A nanobody that binds a loop must find a grip without a deep pocket to fill. This site, on a DUF6398 domain-containing protein from Planctomycetota, is mostly loop, flanked by helices. It mixes nonpolar prolines and valines with polar side chains and backbone groups, which need hydrogen-bond partners if they are taken out of water.

Target: MNATTPEFETDCRLHLDRFFAAHPDATMEKRAHKALRLLRASEKPIKGKAEGWAAGIVYAVGTYDRPPVGVPNVLNSEFEKLMGVSMGTARNRAAAVREFMTL

Starting nanobody: EVQLLESGGGEVQPGGSLRLSCAASGFTFSSYWMSWYRQAPGKQREWVSTISDDGTPYYAESVKGRFTISRDNAKNTLYLQMSSLRAEDTAVYYCAKLKDPDGSGYSEEYYYWGQGTLVTVKP

A model of the two together, with the target as the first chain:
Amino acid sequence: MNATTPEFETDCRLHLDRFFAAHPDATMEKRAHKALRLLRASEKPIKGKAEGWAAGIVYAVGTYDRPPVGVPNVLNSEFEKLMGVSMGTARNRAAAVREFMTL
Amino acid sequence: EVQLLESGGGEVQPGGSLRLSCAASGFTFSSYWMSWYRQAPGKQREWVSTISDDGTPYYAESVKGRFTISRDNAKNTLYLQMSSLRAEDTAVYYCAKLKDPDGSGYSEEYYYWGQGTLVTVKP
């Protein structure tokens, strides 16, 4: 599935909303939705599932200008369970997300 | 027991350079991500830079392009090459090691810390 489709954006948003329901943070949530809009606007062919990209977005906004060891106030094991991806996958997607952003 | 001993701090002029070292012992150095933090008088300790076990570097925005983190696994030593130093870089610099990979990664209770080395950039 192309990561720039409306279906991708809807699926990513659902994963972001689930994360922020479990871990409320209004500032990170706003940045995450901005990141999703920028990713969609890029129109680059991006492959992979929505949960991996949602995890990458949360990781990118959560570790911006911070130590890259994990998302604030979330144990790495809990993050992996909630997002359904490994920390390695999240970091890989976050690197790509940062290319589209001026965070 | 984990020990982290920083050195290389001192006084420099604006635009100057310093290289900090951190001698590490009590753990398998090559297997761990290592970090530098700093604390200016009256401020909270802030993250500066991190290097992964495979040597991938990460930097705070305020130091990106001016500081270079590196490691020498044969010497169990972490380095921070600082250049283009500014007055706002004045701080005590700390070497840090994460205690548990399943930590959130930014609470002081999740790190082993060195005693620090003072860097003073004259106004």

All structures and outcomes here are a prediction model's expectations, and real binding may differ. Residues are numbered sequentially along each chain, not by an antibody scheme.

At the start, binder W33, W47, T50 and Y58 surrounded target P68, while binder E61 lay against target Y64 and D65. The binder's CDR3 loop reached target N76 and S77 through P101 and D102, and target P72 and N73 through Y106. Each candidate was built on the best design so far and compared with it, and only substitutions from a better-ranked candidate were kept.

The first candidate changed S to Q at position 104, where the CDR3 serine grazed target V69, G70, V71, V74 and L75. Predicted binding was essentially unchanged. Glutamine only brushed target N73 and V74, while binder Y106 traded its contacts with target N73 for packing on P67, apparently an even exchange.

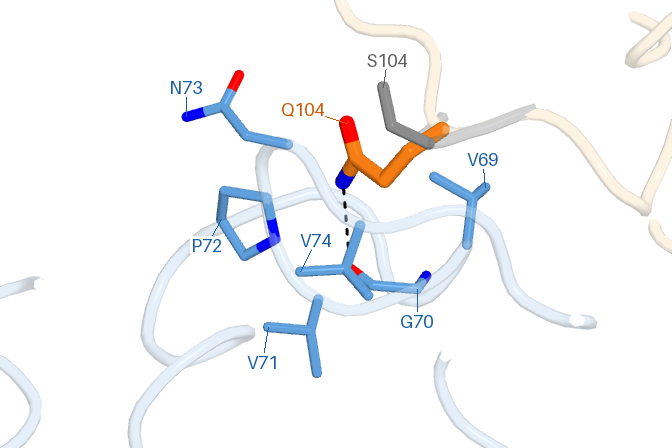
S to Q at position 104 near target V69 to V74, with the old side chain gray, the new one orange and target residues blue. In every panel, a dashed line is a polar contact in that particular model; some don't hold up in repeat predictions, and the text doesn't count them.

Next came D to E at position 102, whose aspartate hydrogen-bonded to the backbone of target N76 and S77 and to the S77 side chain. The candidate ranked worse. It could not be placed reliably, but since the charge was preserved, the extra methylene may have pushed the carboxylate past its partners.

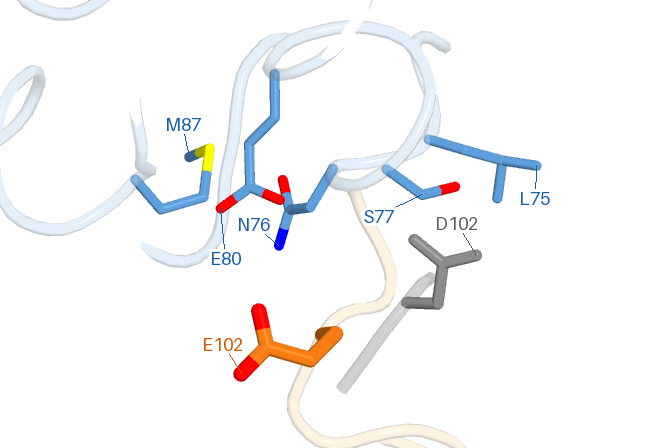
D to E at position 102, with target L75, N76 and S77.

The substitution S to M at position 104 replaced the serine that skimmed the target loop. The ranking hardly moved. Methionine found no lasting contact, so its nonpolar surface probably went unused, and binder Y106 again shifted from target N73 to P67.

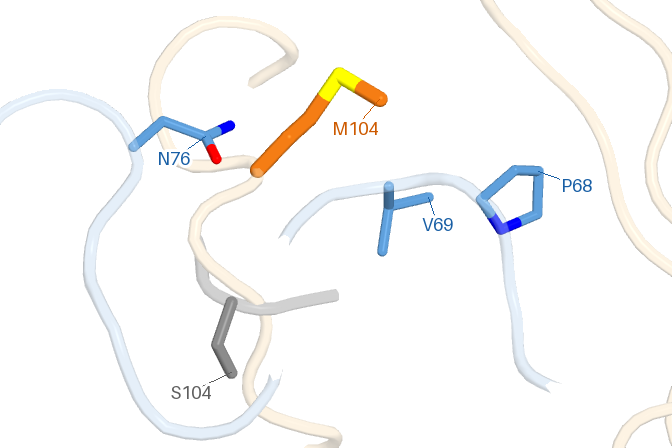
S to M at position 104 near target P68, V69 and N76, with the old binder overlaid on the new pose.

One candidate combined T to Q at position 50, G to A at position 103 and S to L at position 104. The CDR2 threonine had rested on target P68, and both CDR3 residues had lightly touched target L75. Predicted affinity fell sharply. No dependable pose emerged, and the loss could not be assigned to any one substitution.

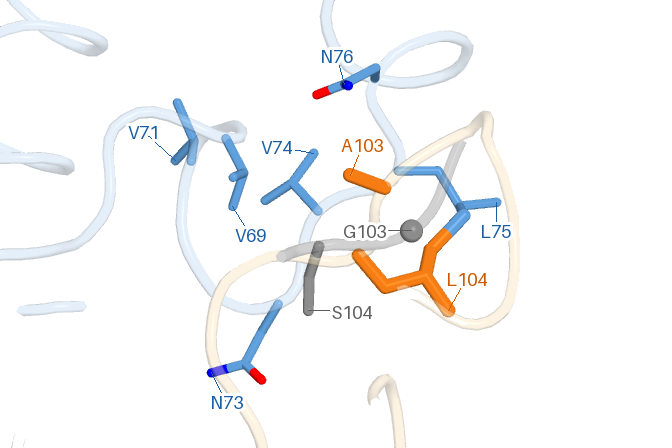
S to L at position 104 and G to A at position 103, with target V69, V71 and N73 to N76.

Another joined W to Y at position 33, P to D at position 101 and G to P at position 105. The CDR1 tryptophan had packed against target P68 and R91, the proline's backbone had bonded to target N76, and the glycine had grazed target V69. The predicted effect was negative. Binder D101 kept the backbone bond and P105 packed on target V69, but the tyrosine only brushed target P68 and V69. Lost packing, the added charge or a stiffer CDR3 could each have contributed.

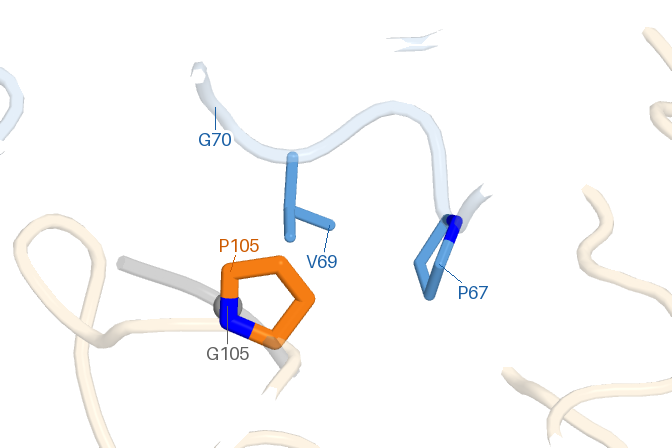
G to P at position 105, with target P67, V69 and G70.

T to F at position 50, D to H at position 102 and Y to L at position 106 altered the residues contacting target P68, N76 and S77, and P72 and N73, respectively. This candidate ranked far worse. Its pose was uncertain, perhaps because several supports of the interface were disturbed at once.

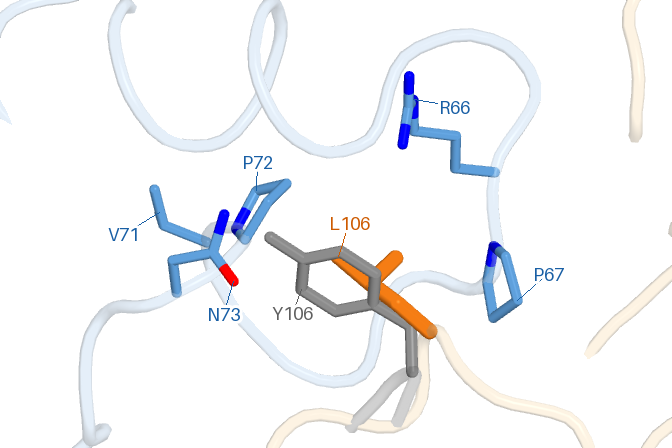
Y to L at position 106, with target R66, P67 and V71 to N73.

Y to W at position 58, a CDR2 contact with target P68, was paired with S to Q at position 104, beside the target loop. The predicted effect was neutral. Tryptophan still lay on target P68, suggesting that either ring could serve. Glutamine now packed against target N73 and L75, while binder Y106 left target N73 for P67.

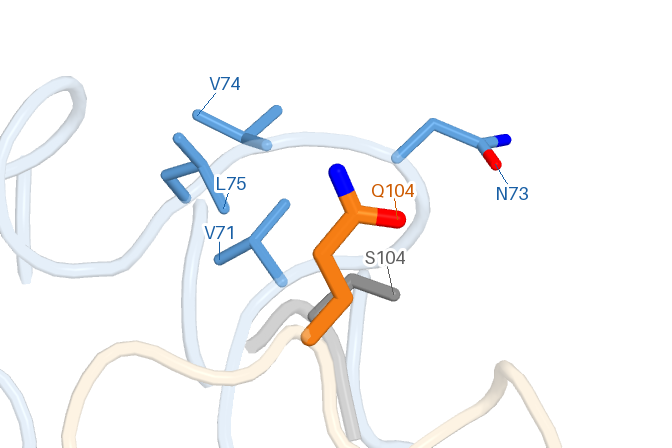
S to Q at position 104, with target V71, N73, V74 and L75.

G to L at position 105 added a side chain where glycine had scarcely reached target V69. Predicted affinity stayed about level. Leucine settled against target L75, but hydrogen bonds from binder P101, D102 and Y106 to target N76, S77 and N73, respectively, were lost. The new packing may only have offset that cost.

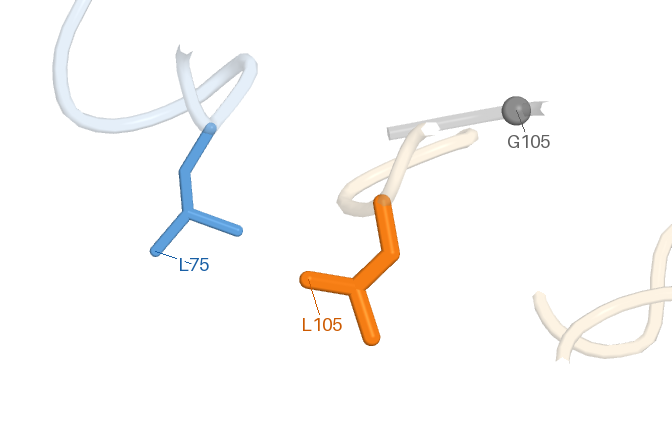
G to L at position 105 near target L75, with the old binder overlaid on the new pose.

The next candidate carried T to P at position 50, G to D at position 103 and S to T at position 104, replacing a contact with target P68 and glancing ones around target L75. Predicted binding was reduced. There was no trustworthy pose to explain why, although proline lacks a backbone NH and may have unsettled the strand at position 50.

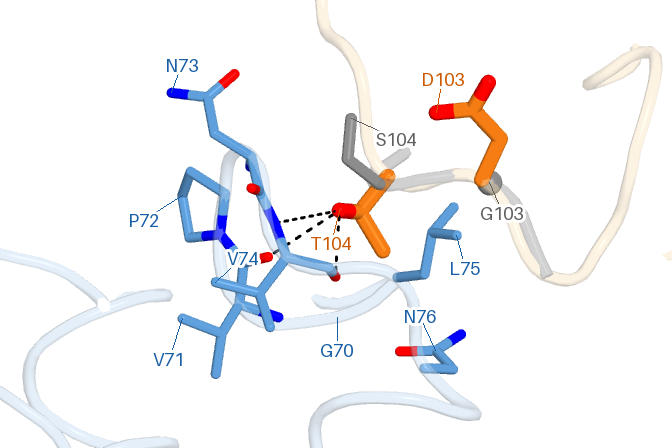
S to T at position 104 and G to D at position 103, with target G70 to N76.

L to F at position 98, G to T at position 103 and Y to R at position 106 all lay in CDR3. The leucine had no consistent partner, the glycine grazed target L75, and the tyrosine held target P72 and N73. The candidate ranked about the same. Binder F98 and T103 remained largely unengaged, and R106 lay against target L75. Binder W33 gained packing on target V69 and binder D102 a backbone bond with target N76, possibly compensating for the missing ring.

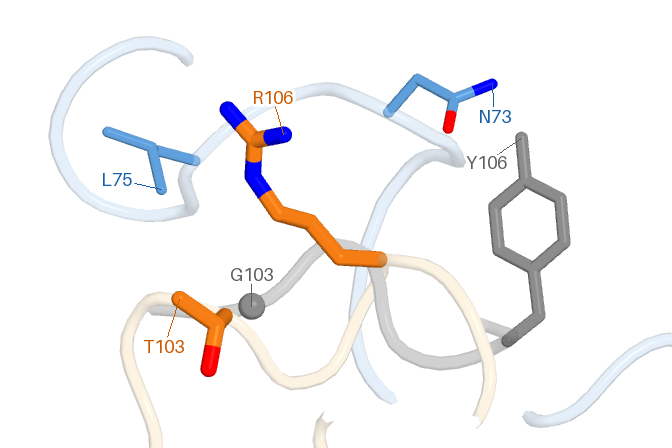
Y to R at position 106 and G to T at position 103 near target N73 and L75, with the old binder overlaid on the new pose.

Y to L at position 106 was then tried alone, removing the ring from target P72 and N73. Predicted binding held steady. Leucine found target L75 instead, apparently an adequate replacement. The large loss in the earlier candidate containing this substitution therefore probably involved position 50 or 102.

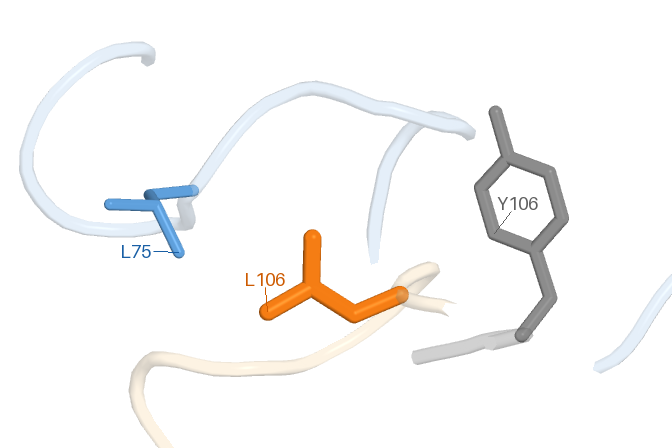
Y to L at position 106 near target L75, with the old binder overlaid on the new pose.

D to N at position 102 came with G to S at position 103. The aspartate had bonded to target N76 and S77, and the glycine had just reached target L75. Predicted affinity rose, making this the best design so far. Asparagine kept the hydrogen bonds and added a backbone-to-backbone bond with target N76, while serine made only light contacts. Binder Y106 left target N73, packed on target R66 and P67, and bonded to the P67 backbone. A neutral amide of aspartate's length may suit this spot, though neither substitution was isolated here.

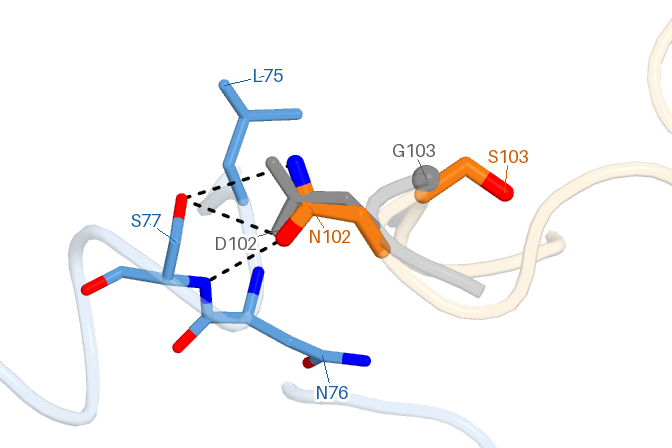
D to N at position 102 and G to S at position 103, with target L75, N76 and S77.

On that background came T to W at position 50, Y to F at position 58 and N to F at position 102. The threonine and tyrosine had flanked target P68, and the asparagine had bonded to target N76 and S77. The candidate was predicted to bind far more weakly and had no reliable pose. Phenylalanine's side chain cannot make asparagine's hydrogen bonds, and tryptophan may have been too bulky at position 50.

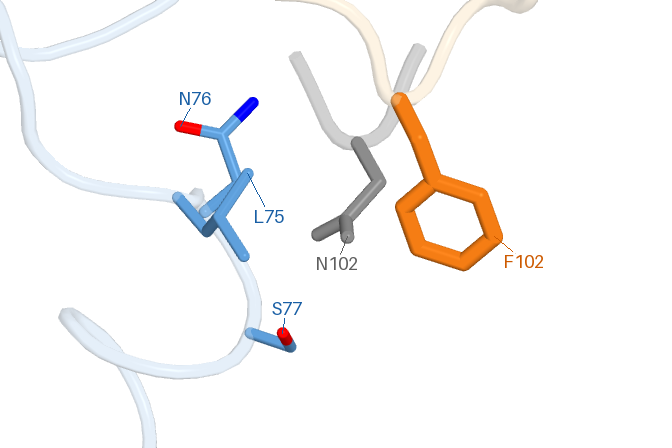
N to F at position 102 near target L75, N76 and S77, with the variant overlaid on the earlier design's pose.

Y to H at position 106 replaced a ring that now packed on target R66, P67 and P72 and bonded to the backbone of target P67 and G70. Predicted binding was improved, and the substitution was carried forward. Histidine had the same partners, so the contacts did not explain the gain. Its smaller ring may have fitted them with less strain.

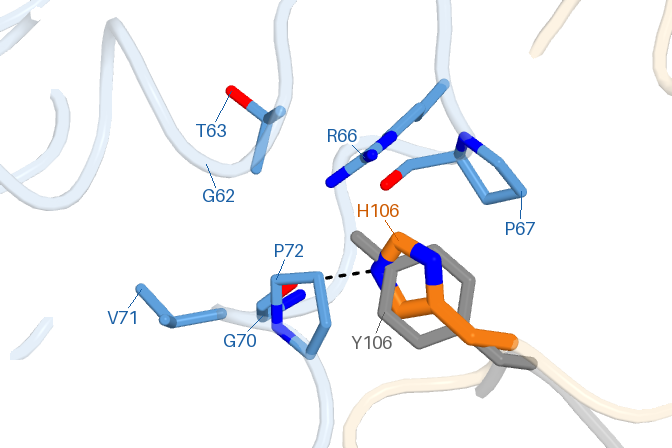
Y to H at position 106, with target R66, P67, G70 and P72.

L to V at position 98 shortened a side chain that by now rested on target V69. The predicted effect was negative. Valine hardly reached that residue, binder N102 lost its backbone-to-backbone bond with target N76, and binder S104 and H106 lost packing on target G70 and P67, respectively. In this background, leucine seemed to help hold CDR3 in place.

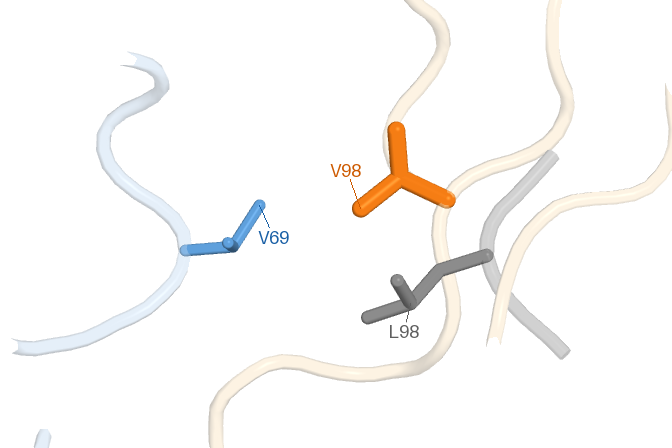
L to V at position 98, with target V69.

W to F at position 33, L to V at position 98 and Y to Q at position 110 were then made together. The tryptophan had covered target P68, V69 and R91, the leucine had met target V69, and the CDR3 tyrosine had no stable target contact. This candidate ranked better and became the best design so far. Phenylalanine kept only target R91 and glutamine made no steady contact, but valine now packed on target V69. The smaller ring may have let valine approach, although position 110 could also have mattered. A substitution that ranks worse alone can thus belong to a favorable combination.

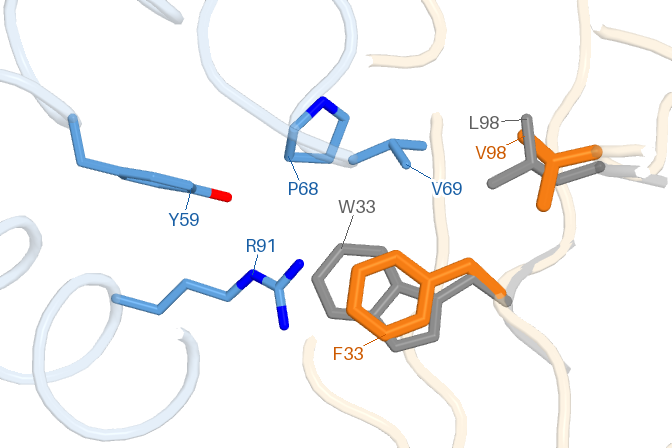
W to F at position 33 and L to V at position 98, with target Y59, P68, V69 and R91.

S to A at position 103, S to F at position 104 and G to K at position 105 followed. The serines' backbones had bonded to target N76 and G70, respectively, and the glycine had grazed target P67 and V69. Predicted binding was greatly reduced. Phenylalanine and lysine packed on target V69 and L75, but both backbone bonds vanished, as did bonds from binder N102 and H106 to the target backbone. The larger residues probably displaced a closely fitted loop.

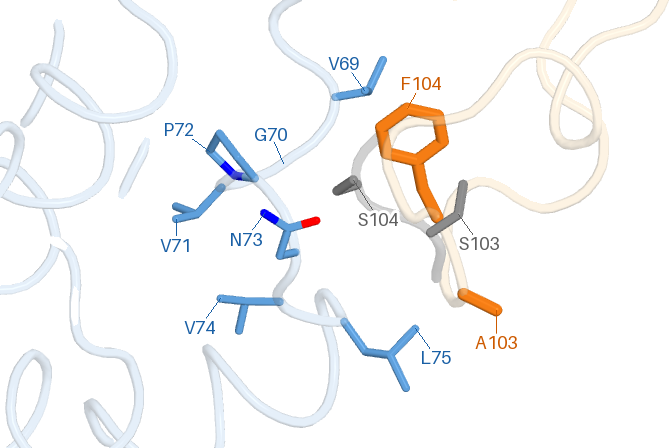
S to F at position 104 and S to A at position 103, with target V69 to L75.

N to D at position 102 and H to Y at position 106 restored two starting residues. The asparagine had engaged target L75, N76 and S77, and the histidine target R66, P67, G70 and P72. Predicted affinity fell. Aspartate retained the hydrogen bonds, whereas tyrosine lost those to target P67 and G70, along with the P67 packing. That pointed to position 106, though the substitutions were not separated and tyrosine had made those bonds in an earlier background.

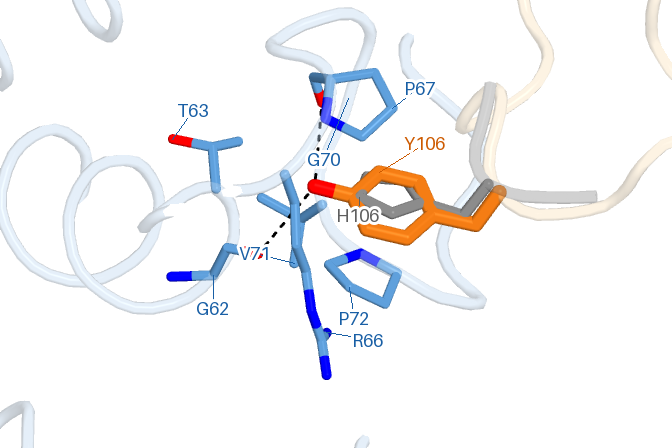
H to Y at position 106, with target R66, P67, G70 and P72.

The best design overall carried W to F at position 33, L to V at position 98, D to N at position 102, G to S at position 103, Y to H at position 106 and Y to Q at position 110. It ranked far better than the start, and its interface was predicted with confidence.

Final nanobody: EVQLLESGGGEVQPGGSLRLSCAASGFTFSSYFMSWYRQAPGKQREWVSTISDDGTPYYAESVKGRFTISRDNAKNTLYLQMSSLRAEDTAVYYCAKVKDPNSSGHSEEQYYWGQGTLVTVKP

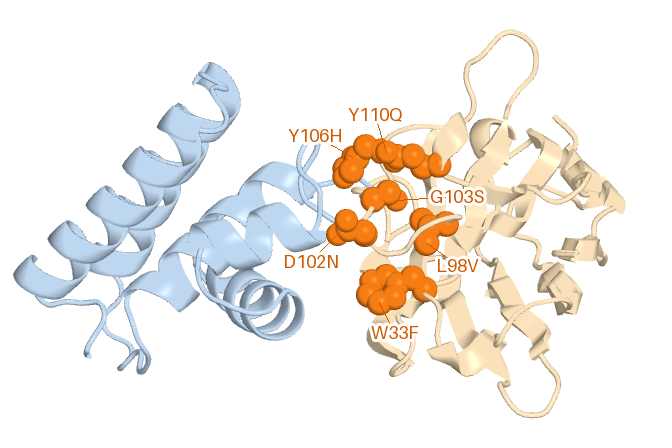
The whole final complex, with the target pale blue, the binder pale orange and side chains that differ from the start as orange spheres.

Against this target, the predictions favored a CDR3 that hydrogen-bonds to the target's backbone. Binder P101, N102 and S103 held target N76, with N102 also reaching target S77, and position 102 did best with a short polar side chain. Binder S104 paired with the backbone of target G70. At position 106, histidine was preferred to tyrosine for packing on target R66, P67 and P72 while bonding to P67 and G70.

The predictions also favored keeping binder W47, a small T50 and an aromatic residue at position 58 around target P68, with binder E61 beside target Y64 and D65, although positions 47 and 61 were never varied. Binder F33 on target R91 and binder V98 on target V69 were supported only as a set with binder Q110. The predictions disfavored that valine alone, longer or aromatic residues at position 102, and every combination that replaced binder T50. Extra bulk at positions 104 and 105 was neutral at best, and new nonpolar packing brought no predicted gain when it came at the expense of hydrogen bonds.